A binder for the head decoration protein of Elizabethkingia faces a site crowded with carboxylates, among which lie a few nonpolar side chains and an arginine. Charged groups give up favorable contact with water when they are buried, so the chemical problem is to cover this surface while supplying suitable partners for its charges.

The target sequence is: MKQINSNYEAGRQIVVFDEIVTTLPGGAHVERGGAIARFTDGILPAGTAIVKDDADLYQVLAADATAFDDVVGLTSHDVAIDDFPLVAVVTGGTFRVDAVPAFEKTHVVDIKKAVPTLISH

The starting design, a helical minibinder of 77 residues, is: SLEARKRAILDEIDLTLAEARNKFRAKKIKDEALRERIRREVREIVAILRAGGLSEEELIELRERVRRLLAIVENAQ

Predicted complex (target, then binder):
Amino acid sequence: MKQINSNYEAGRQIVVFDEIVTTLPGGAHVERGGAIARFTDGILPAGTAIVKDDADLYQVLAADATAFDDVVGLTSHDVAIDDFPLVAVVTGGTFRVDAVPAFEKTHVVDIKKAVPTLISH
Amino acid sequence: SLEARKRAILDEIDLTLAEARNKFRAKKIKDEALRERIRREVREIVAILRAGGLSEEELIELRERVRRLLAIVENAQ
């Protein structure tokens, strides 16, 4: 059972992962287009779902996605969106539903079906 | 400026390519030869973008190439 910090939110960075057990080896290079389509402040936030649609290429889950079976994990850290972002991807661990981006929060059930090694609070 | 124009074209290319790839993934195209052609085109476009160093004219041409890719994906069965 995870402790709930219901009285603490203003002026503190929100933690996404309470436990990281497994990650995608070597991380993932993600297509910049998907990141800039979702995030306009130049930062790809922690907790963003990553999908694989090619052997060596990854994408940020689109904000209009209707299929989630290709999700491989959630990003572990905020990263700057450069020309070819390299992100660390958590494939197993414990995360906070309220700390992930809004789209992932809305679809947490489908994401957990795709990545059953991710446990949410 | 030239650099601002090139950045704008690159953003259009990146966004259009992302749309094409998202639609390709969602569409479950049955024609295996067409699927492989799309995969090859995506890999070639990504390789061009990774190499960088394109002139404004080359970027305009690449933008049209990516727009054609999106159309192919949208029209596929």

Structures and binding effects alike are computed rather than measured, with a model's score judging each interface. Every mutant is built on the baseline, the best design so far, and compared with it. Substitutions are always in the binder.

The first mutant has alanine in place of Arg7 and glutamate in place of Arg50. Arg7 forms a salt bridge with target Asp83 but lies near the like-charged target Arg32, while Arg50 rests on target Phe84. The score is essentially unchanged, and the baseline stays. Ala7 makes no lasting contact, and Glu50 lies against target His29. Neither arginine appears essential, perhaps because repulsion offsets the salt bridge at position 7.

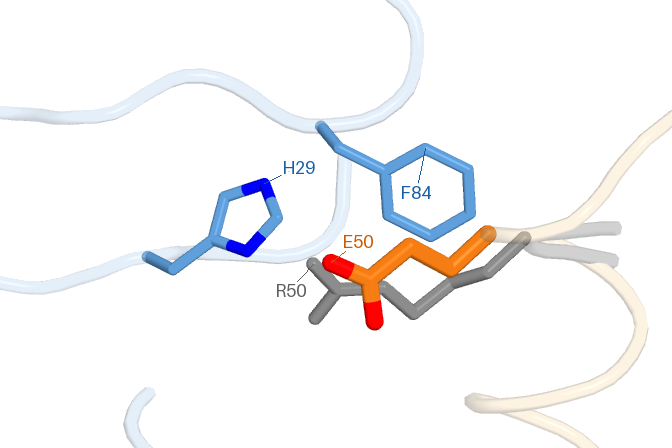
Glutamate in place of Arg50 near target His29 and Phe84, with the old side chain gray, the new one orange and target residues blue. Only one of the repeated predictions is pictured each time, with dashes for its possible hydrogen bonds; some don't hold up in repeat predictions, and the text doesn't count them.

Next come leucine in place of Asp11 and asparagine in place of Arg25. Asp11 pairs with target Arg32, and Arg25 touches target Asp53 and pairs with target Asp70. Binding is predicted to be severely impaired, and the model cannot place the binder with confidence. Removing two salt bridges at once is a plausible cause, though their shares cannot be separated.

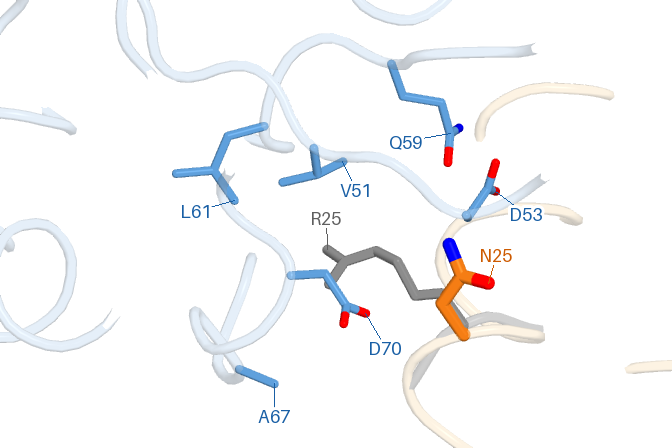
Asparagine in place of Arg25, overlaid on the baseline pose near target Asp53 and Asp70.

Arginine in place of Ile9 is combined with isoleucine in place of Val42. Neither original residue touches the target consistently. This mutant is superior by the score and becomes the baseline. Arg9 stays clear of the target, whereas Ile42 reaches target Ala55, and binder Asp11 gains contact with target Ile36. The extra carbon of isoleucine may fill a small gap, but the pair does not isolate that effect.

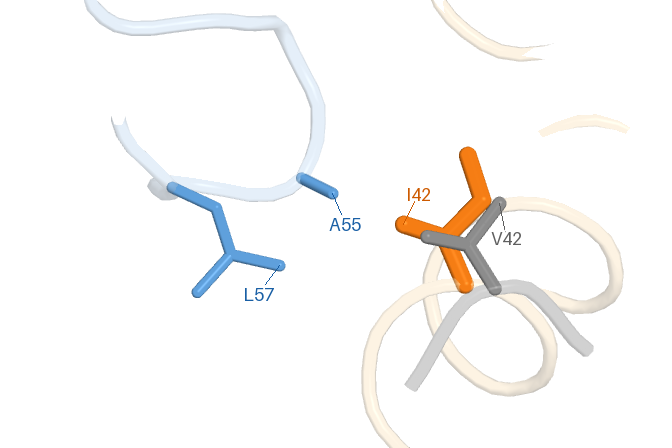
Isoleucine in place of Val42, beside target Ala55 and Leu57.

The following mutant carries isoleucine in place of Arg25 and leucine in place of Arg43. In the new baseline, Arg25 lies against target Val51, pairs with target Asp70 and hydrogen-bonds to the backbone of target Ala67. Arg43 touches target Ala55 and bonds to its backbone. The mutant is far inferior by the score, with no reliable docked structure. Hydrocarbon side chains can supply none of these polar bonds, and Arg25 is now common to two large setbacks.

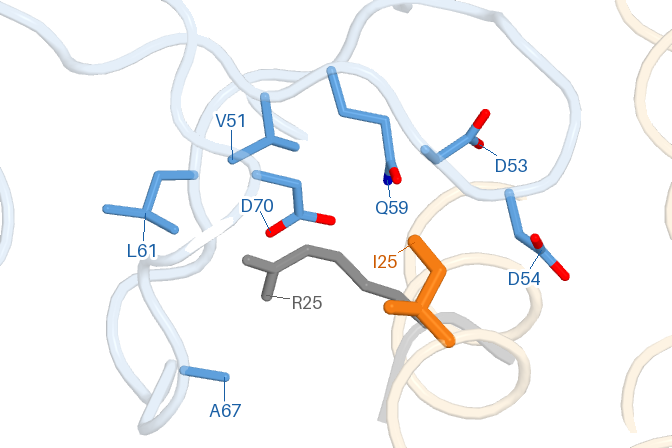
Isoleucine in place of Arg25, overlaid on the baseline pose near target Val51, Ala67 and Asp70.

Consider isoleucine in place of Leu15, together with methionine in place of Ile48. Leu15 covers target Ile36 and Ala37; Ile48 has no regular partner on the target. The pair is predicted to impair binding greatly. Ile15 keeps Ile36 but loses Ala37, and Met48 remains outside the interface. Isoleucine branches nearer the backbone than leucine and may fit this patch poorly, although one lost contact hardly explains so large an effect.

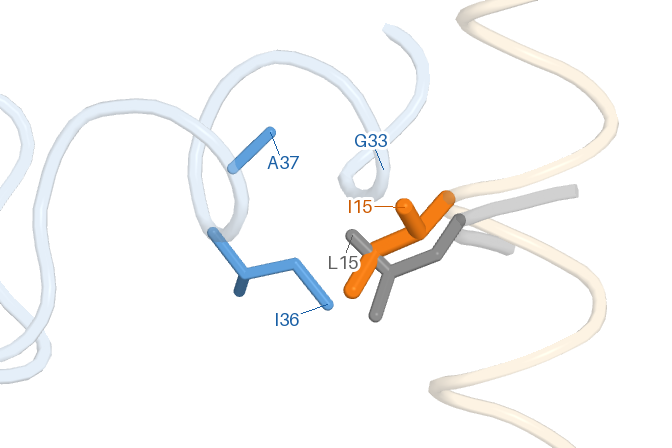
Isoleucine in place of Leu15, with target Gly33, Ile36 and Ala37.

Another mutant has phenylalanine in place of Asp14 and arginine in place of Glu61. Asp14 lies against target Arg32 in a salt bridge, while Glu61, in the third helix, has no stable target contact. A large improvement in binding is predicted, and both substitutions enter the baseline. Phe14 spans target Arg32, Asp83 and Phe84, and binder Leu49 now meets Phe84 too. The ring probably gathers a nonpolar cluster worth more than the exposed ion pair. Arg61 touches nothing on the target, but its charge could also contribute.

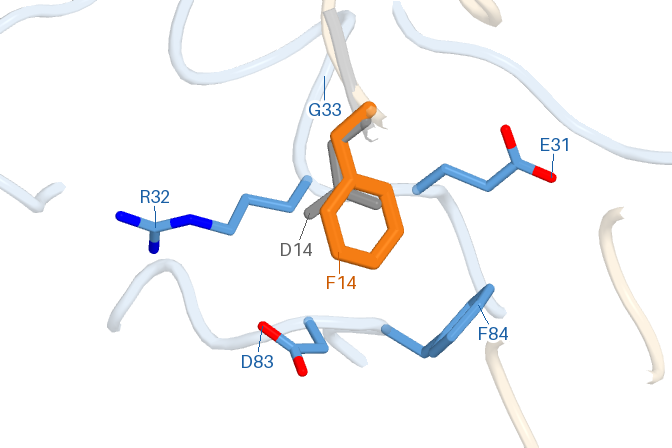
Phenylalanine in place of Asp14, among target Arg32, Asp83 and Phe84.

Lysine in place of Arg7 is then paired with valine in place of Ala18. Arg7 still bridges to target Asp83, and Ala18 sits against target Gly33. By the score the mutant is much inferior, and its placement is uncertain. Since alanine was tolerated at position 7, suspicion falls on Val18, whose branching next to the backbone suits a helix poorly and may obstruct the close approach to Gly33.

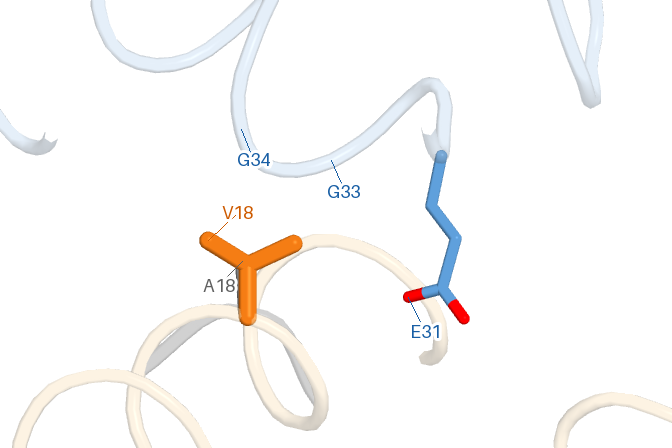
Valine in place of Ala18, overlaid on the baseline pose near target Glu31, Gly33 and Gly34.

Now take tyrosine in place of Phe14 and aspartate in place of Ala18. Phe14 contacts target Arg32, Asp83 and Phe84, and Ala18 contacts target Gly33. Predicted binding is about the same, so the baseline is retained. Tyr14 keeps the ring contacts and adds a hydrogen bond to Asp83. Asp18 keeps Gly33 and bonds to target Gln59 and the backbone of target Gly34. Position 18 can thus accept something larger than alanine, though the new bonds may only repay the cost of burying polar groups.

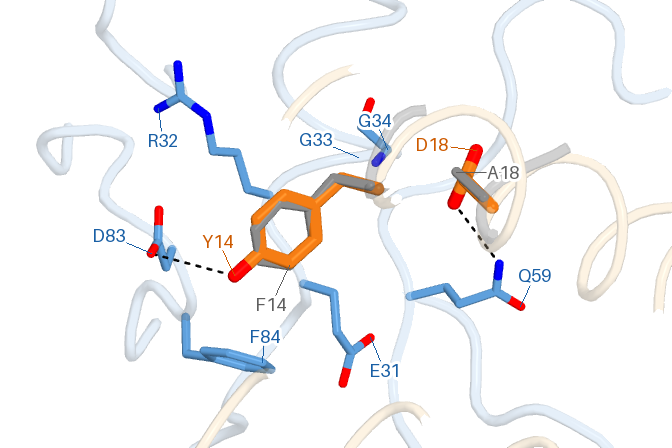
Tyrosine in place of Phe14 and aspartate in place of Ala18, with target Arg32, Gly33, Gly34, Gln59, Asp83 and Phe84.

The next mutant has glutamate in place of Leu15, which packs against target Ile36 and Ala37, and glutamine in place of Arg35, which pairs with target Asp54. It is inferior by the score. Glu15 only grazes target Gly33, Gln35 only grazes Asp54, and binder Arg39 loses its own salt bridge to Asp54. A carboxylate is a poor partner for a nonpolar patch, but the lost ion pairs may share the blame.

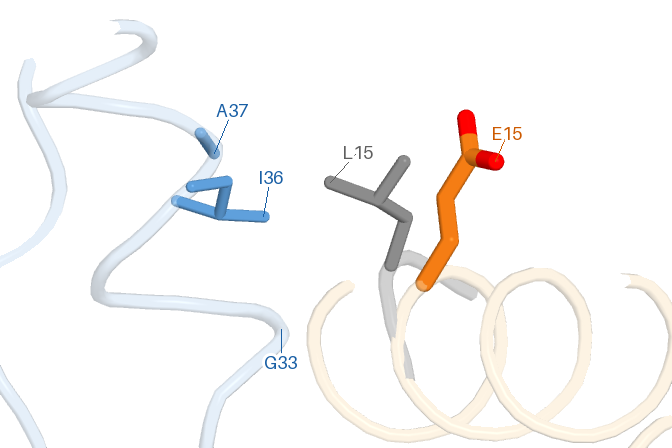
Glutamate in place of Leu15, with target Gly33, Ile36 and Ala37.

Tyrosine in place of Phe14 returns, this time with tyrosine in place of Arg25. The old ring contacts target Arg32, Asp83 and Phe84, and the arginine engages target Val51, Ala67 and Asp70. The substitutions are predicted to impair binding. Tyr14 behaves as before, while Tyr25 touches Asp70 without the salt bridge or the backbone bond to Ala67. Because Tyr14 was tolerated alongside Asp18, the loss of Arg25 is the likelier cause.

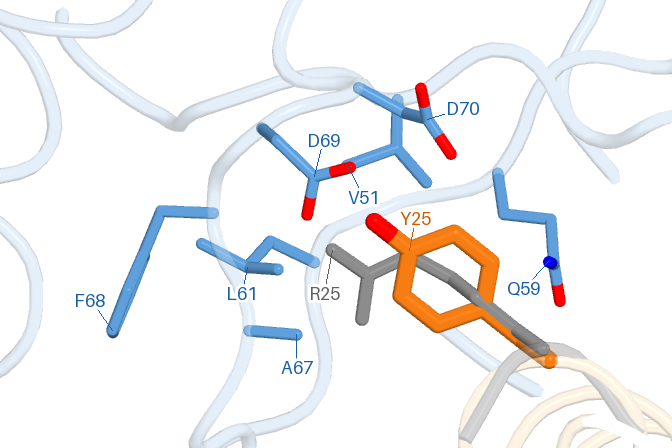
Tyrosine in place of Arg25, near target Val51, Ala67 and Asp70.

Leucine in place of Arg7, the partner of target Asp83, is tried with arginine in place of Leu49, which leans on target Phe84. The score rates this mutant far inferior. Leu7 makes no lasting contact. Arg49 touches Phe84, pairs with target Glu31 and bonds to the backbone of Asp83, but binder Phe14 loses both Asp83 and Phe84. The arginine apparently intrudes on the ring's position, suggesting that new polar bonds can cost more than they bring.

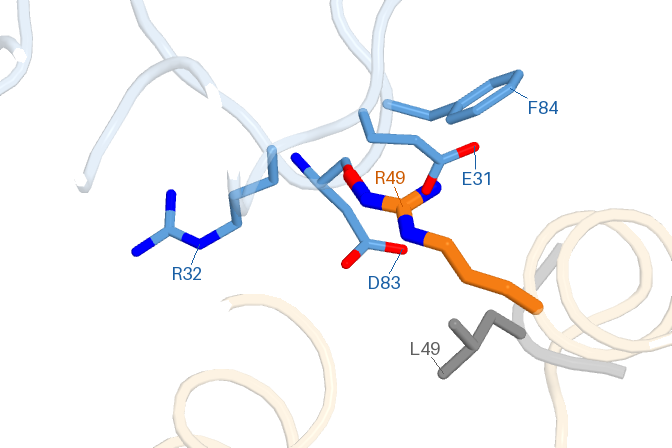
Arginine in place of Leu49, among target Glu31, Arg32, Asp83 and Phe84.

A further mutant combines phenylalanine in place of Asn22 with serine in place of Arg25. Asn22 hydrogen-bonds to target Gln59 and touches target Ala62, while Arg25 reaches target Val51, Ala67 and Asp70. Predicted binding is heavily impaired. Phe22 lies against target Gly34, Gln59 and Ala62 without the hydrogen bond, and Ser25 bonds to the backbone of target Asp54 instead of reaching its former partners. Serine is probably too short, and lacks the charge, to stand in for arginine, though the ring may also be unwelcome.

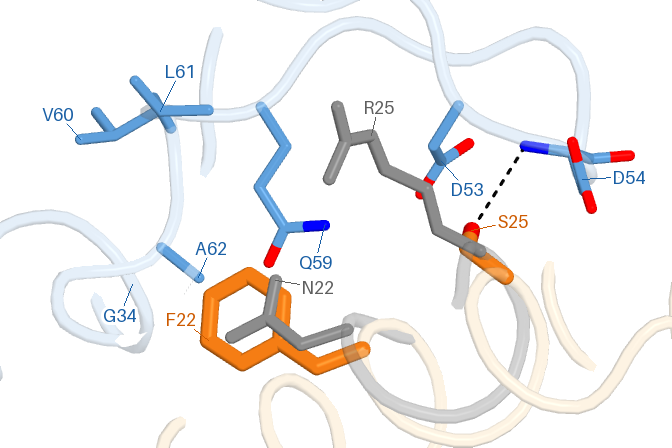
Serine in place of Arg25 and phenylalanine in place of Asn22, with target Gly34, Asp54, Gln59 and Ala62.

Isoleucine in place of Arg9 restores the starting residue and is accompanied by lysine in place of Leu10. Neither old side chain holds a target contact. The score barely moves, and neither substitution is kept. Ile9 stays off the interface, and Lys10 forms a salt bridge with target Asp83, which may be too exposed to add much. Unless Lys10 masks a loss, Arg9 contributed little to the earlier gain.

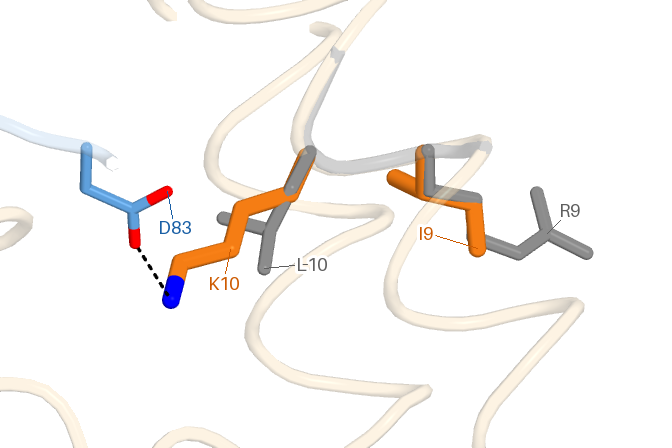
Lysine in place of Leu10 and isoleucine in place of Arg9, shown with target Asp83.

Leucine in place of Arg7 is now joined by proline in place of Arg21. Arg7 pairs with target Asp83. Arg21 lies along target Glu31, Leu57 and Gln59, forms salt bridges with Glu31 and target Asp53, and bonds to the backbone of target Tyr58. The mutant proves far inferior by the score, and no dependable complex emerges. Proline cannot reproduce this network and, lacking a backbone amide hydrogen, probably also distorts the first helix.

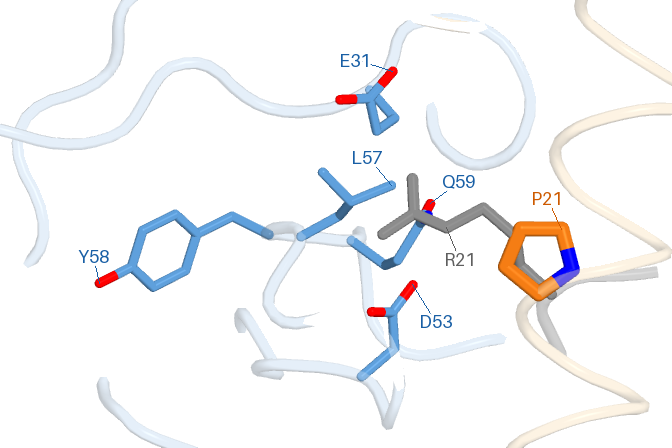
Proline in place of Arg21, overlaid on the baseline pose near target Glu31, Asp53, Leu57, Tyr58 and Gln59.

The same positions receive lysine in place of Arg7, the partner of target Asp83, and tyrosine in place of Arg21, the partner of target Glu31 and Asp53. Again severe impairment is predicted, without a trustworthy binding position. Tyrosine fits readily into a helix, so the missing charge and hydrogen bonds seem sufficient explanation. Still, both Arg21 mutants also change Arg7, and every mutant with lysine or leucine there fares badly, so position 7 cannot be excluded.

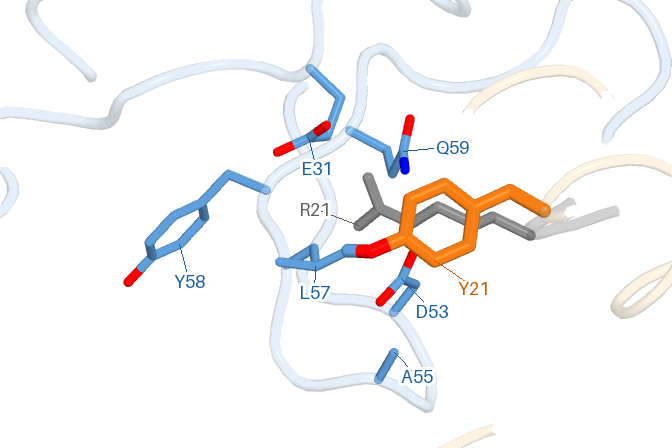
Tyrosine in place of Arg21, overlaid on the baseline pose near target Glu31, Asp53, Leu57, Tyr58 and Gln59.

Tyrosine in place of Lys28 is combined with tryptophan in place of Arg39. Lys28, in a loop, just brushes target Asp69. Arg39 touches target Ala55 and holds target Asp54 through a salt bridge and a backbone hydrogen bond. The mutant is on a par with the baseline by the score and is not adopted. Tyr28 makes no steady contact, Trp39 lies on target Asp53 and Asp54, and binder Arg35 loses its bridge to Asp54. Either these ion pairs matter little or the broad ring compensates.

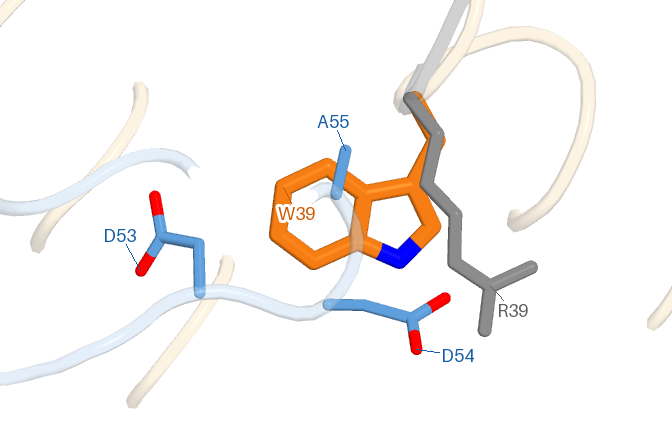
Tryptophan in place of Arg39, beside target Asp53, Asp54 and Ala55.

Another pairing is valine in place of Leu17, which skims target Glu31, and methionine in place of Arg43, which touches target Ala55 and bonds to its backbone. No appreciable change in binding is predicted, and the baseline stands. Neither new side chain keeps a target contact, so both positions seem peripheral. This also points to Arg25, more than Arg43, as the costly loss when the two were replaced together.

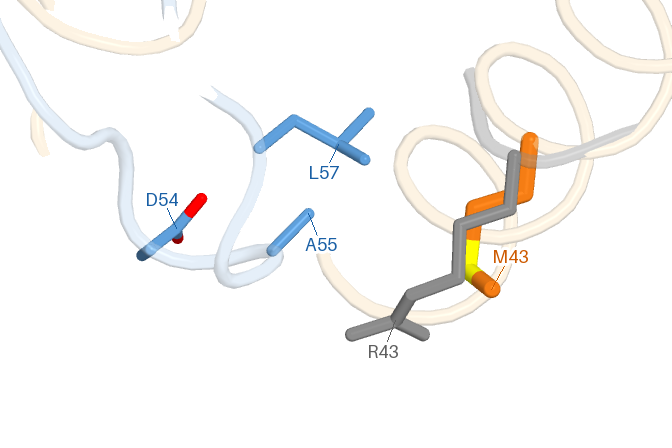
Methionine in place of Arg43, near target Asp54, Ala55 and Leu57.

The best design is therefore the baseline with arginine in place of Ile9, phenylalanine in place of Asp14, isoleucine in place of Val42 and arginine in place of Glu61. It is far superior to the start by the score, and its interface is predicted with confidence, although the contact between binder Ile42 and target Ala55 does not persist in this model.

Its sequence is: SLEARKRARLDEIFLTLAEARNKFRAKKIKDEALRERIRREIREIVAILRAGGLSEEELIRLRERVRRLLAIVENAQ

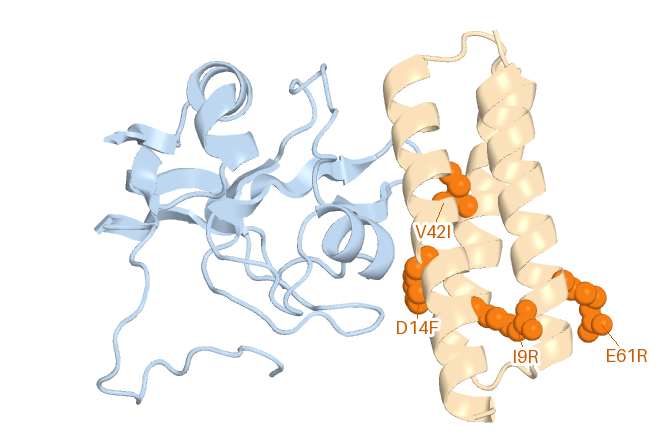
The final complex, with the target pale blue, the binder pale orange and side chains that differ from the start as orange spheres.

The predictions favor a binder whose first helix carries most of the interface, with the caution that every substitution was tested in a pair. They favor arginine at binder position 21, between target Glu31 and Asp53, and at position 25, reaching target Asp70 and the backbone of Ala67. They favor an aromatic ring at position 14 against target Arg32 and Phe84, supported by leucine at 49, and leucine at 15 over target Ile36 and Ala37. Alanine or aspartate suits position 18, opposite target Gly33, and Asp11 is best left paired with target Arg32.

The changes to avoid, on these predictions, are uncharged replacements for binder Arg21 and Arg25, proline within the first helix, branching next to the backbone at 15 or 18, and charge at 15 or 49. Binder positions 17, 28, 39, 43 and 50 appear more forgiving, and extra polar bonds around target Asp83 bring no evident gain in predicted binding.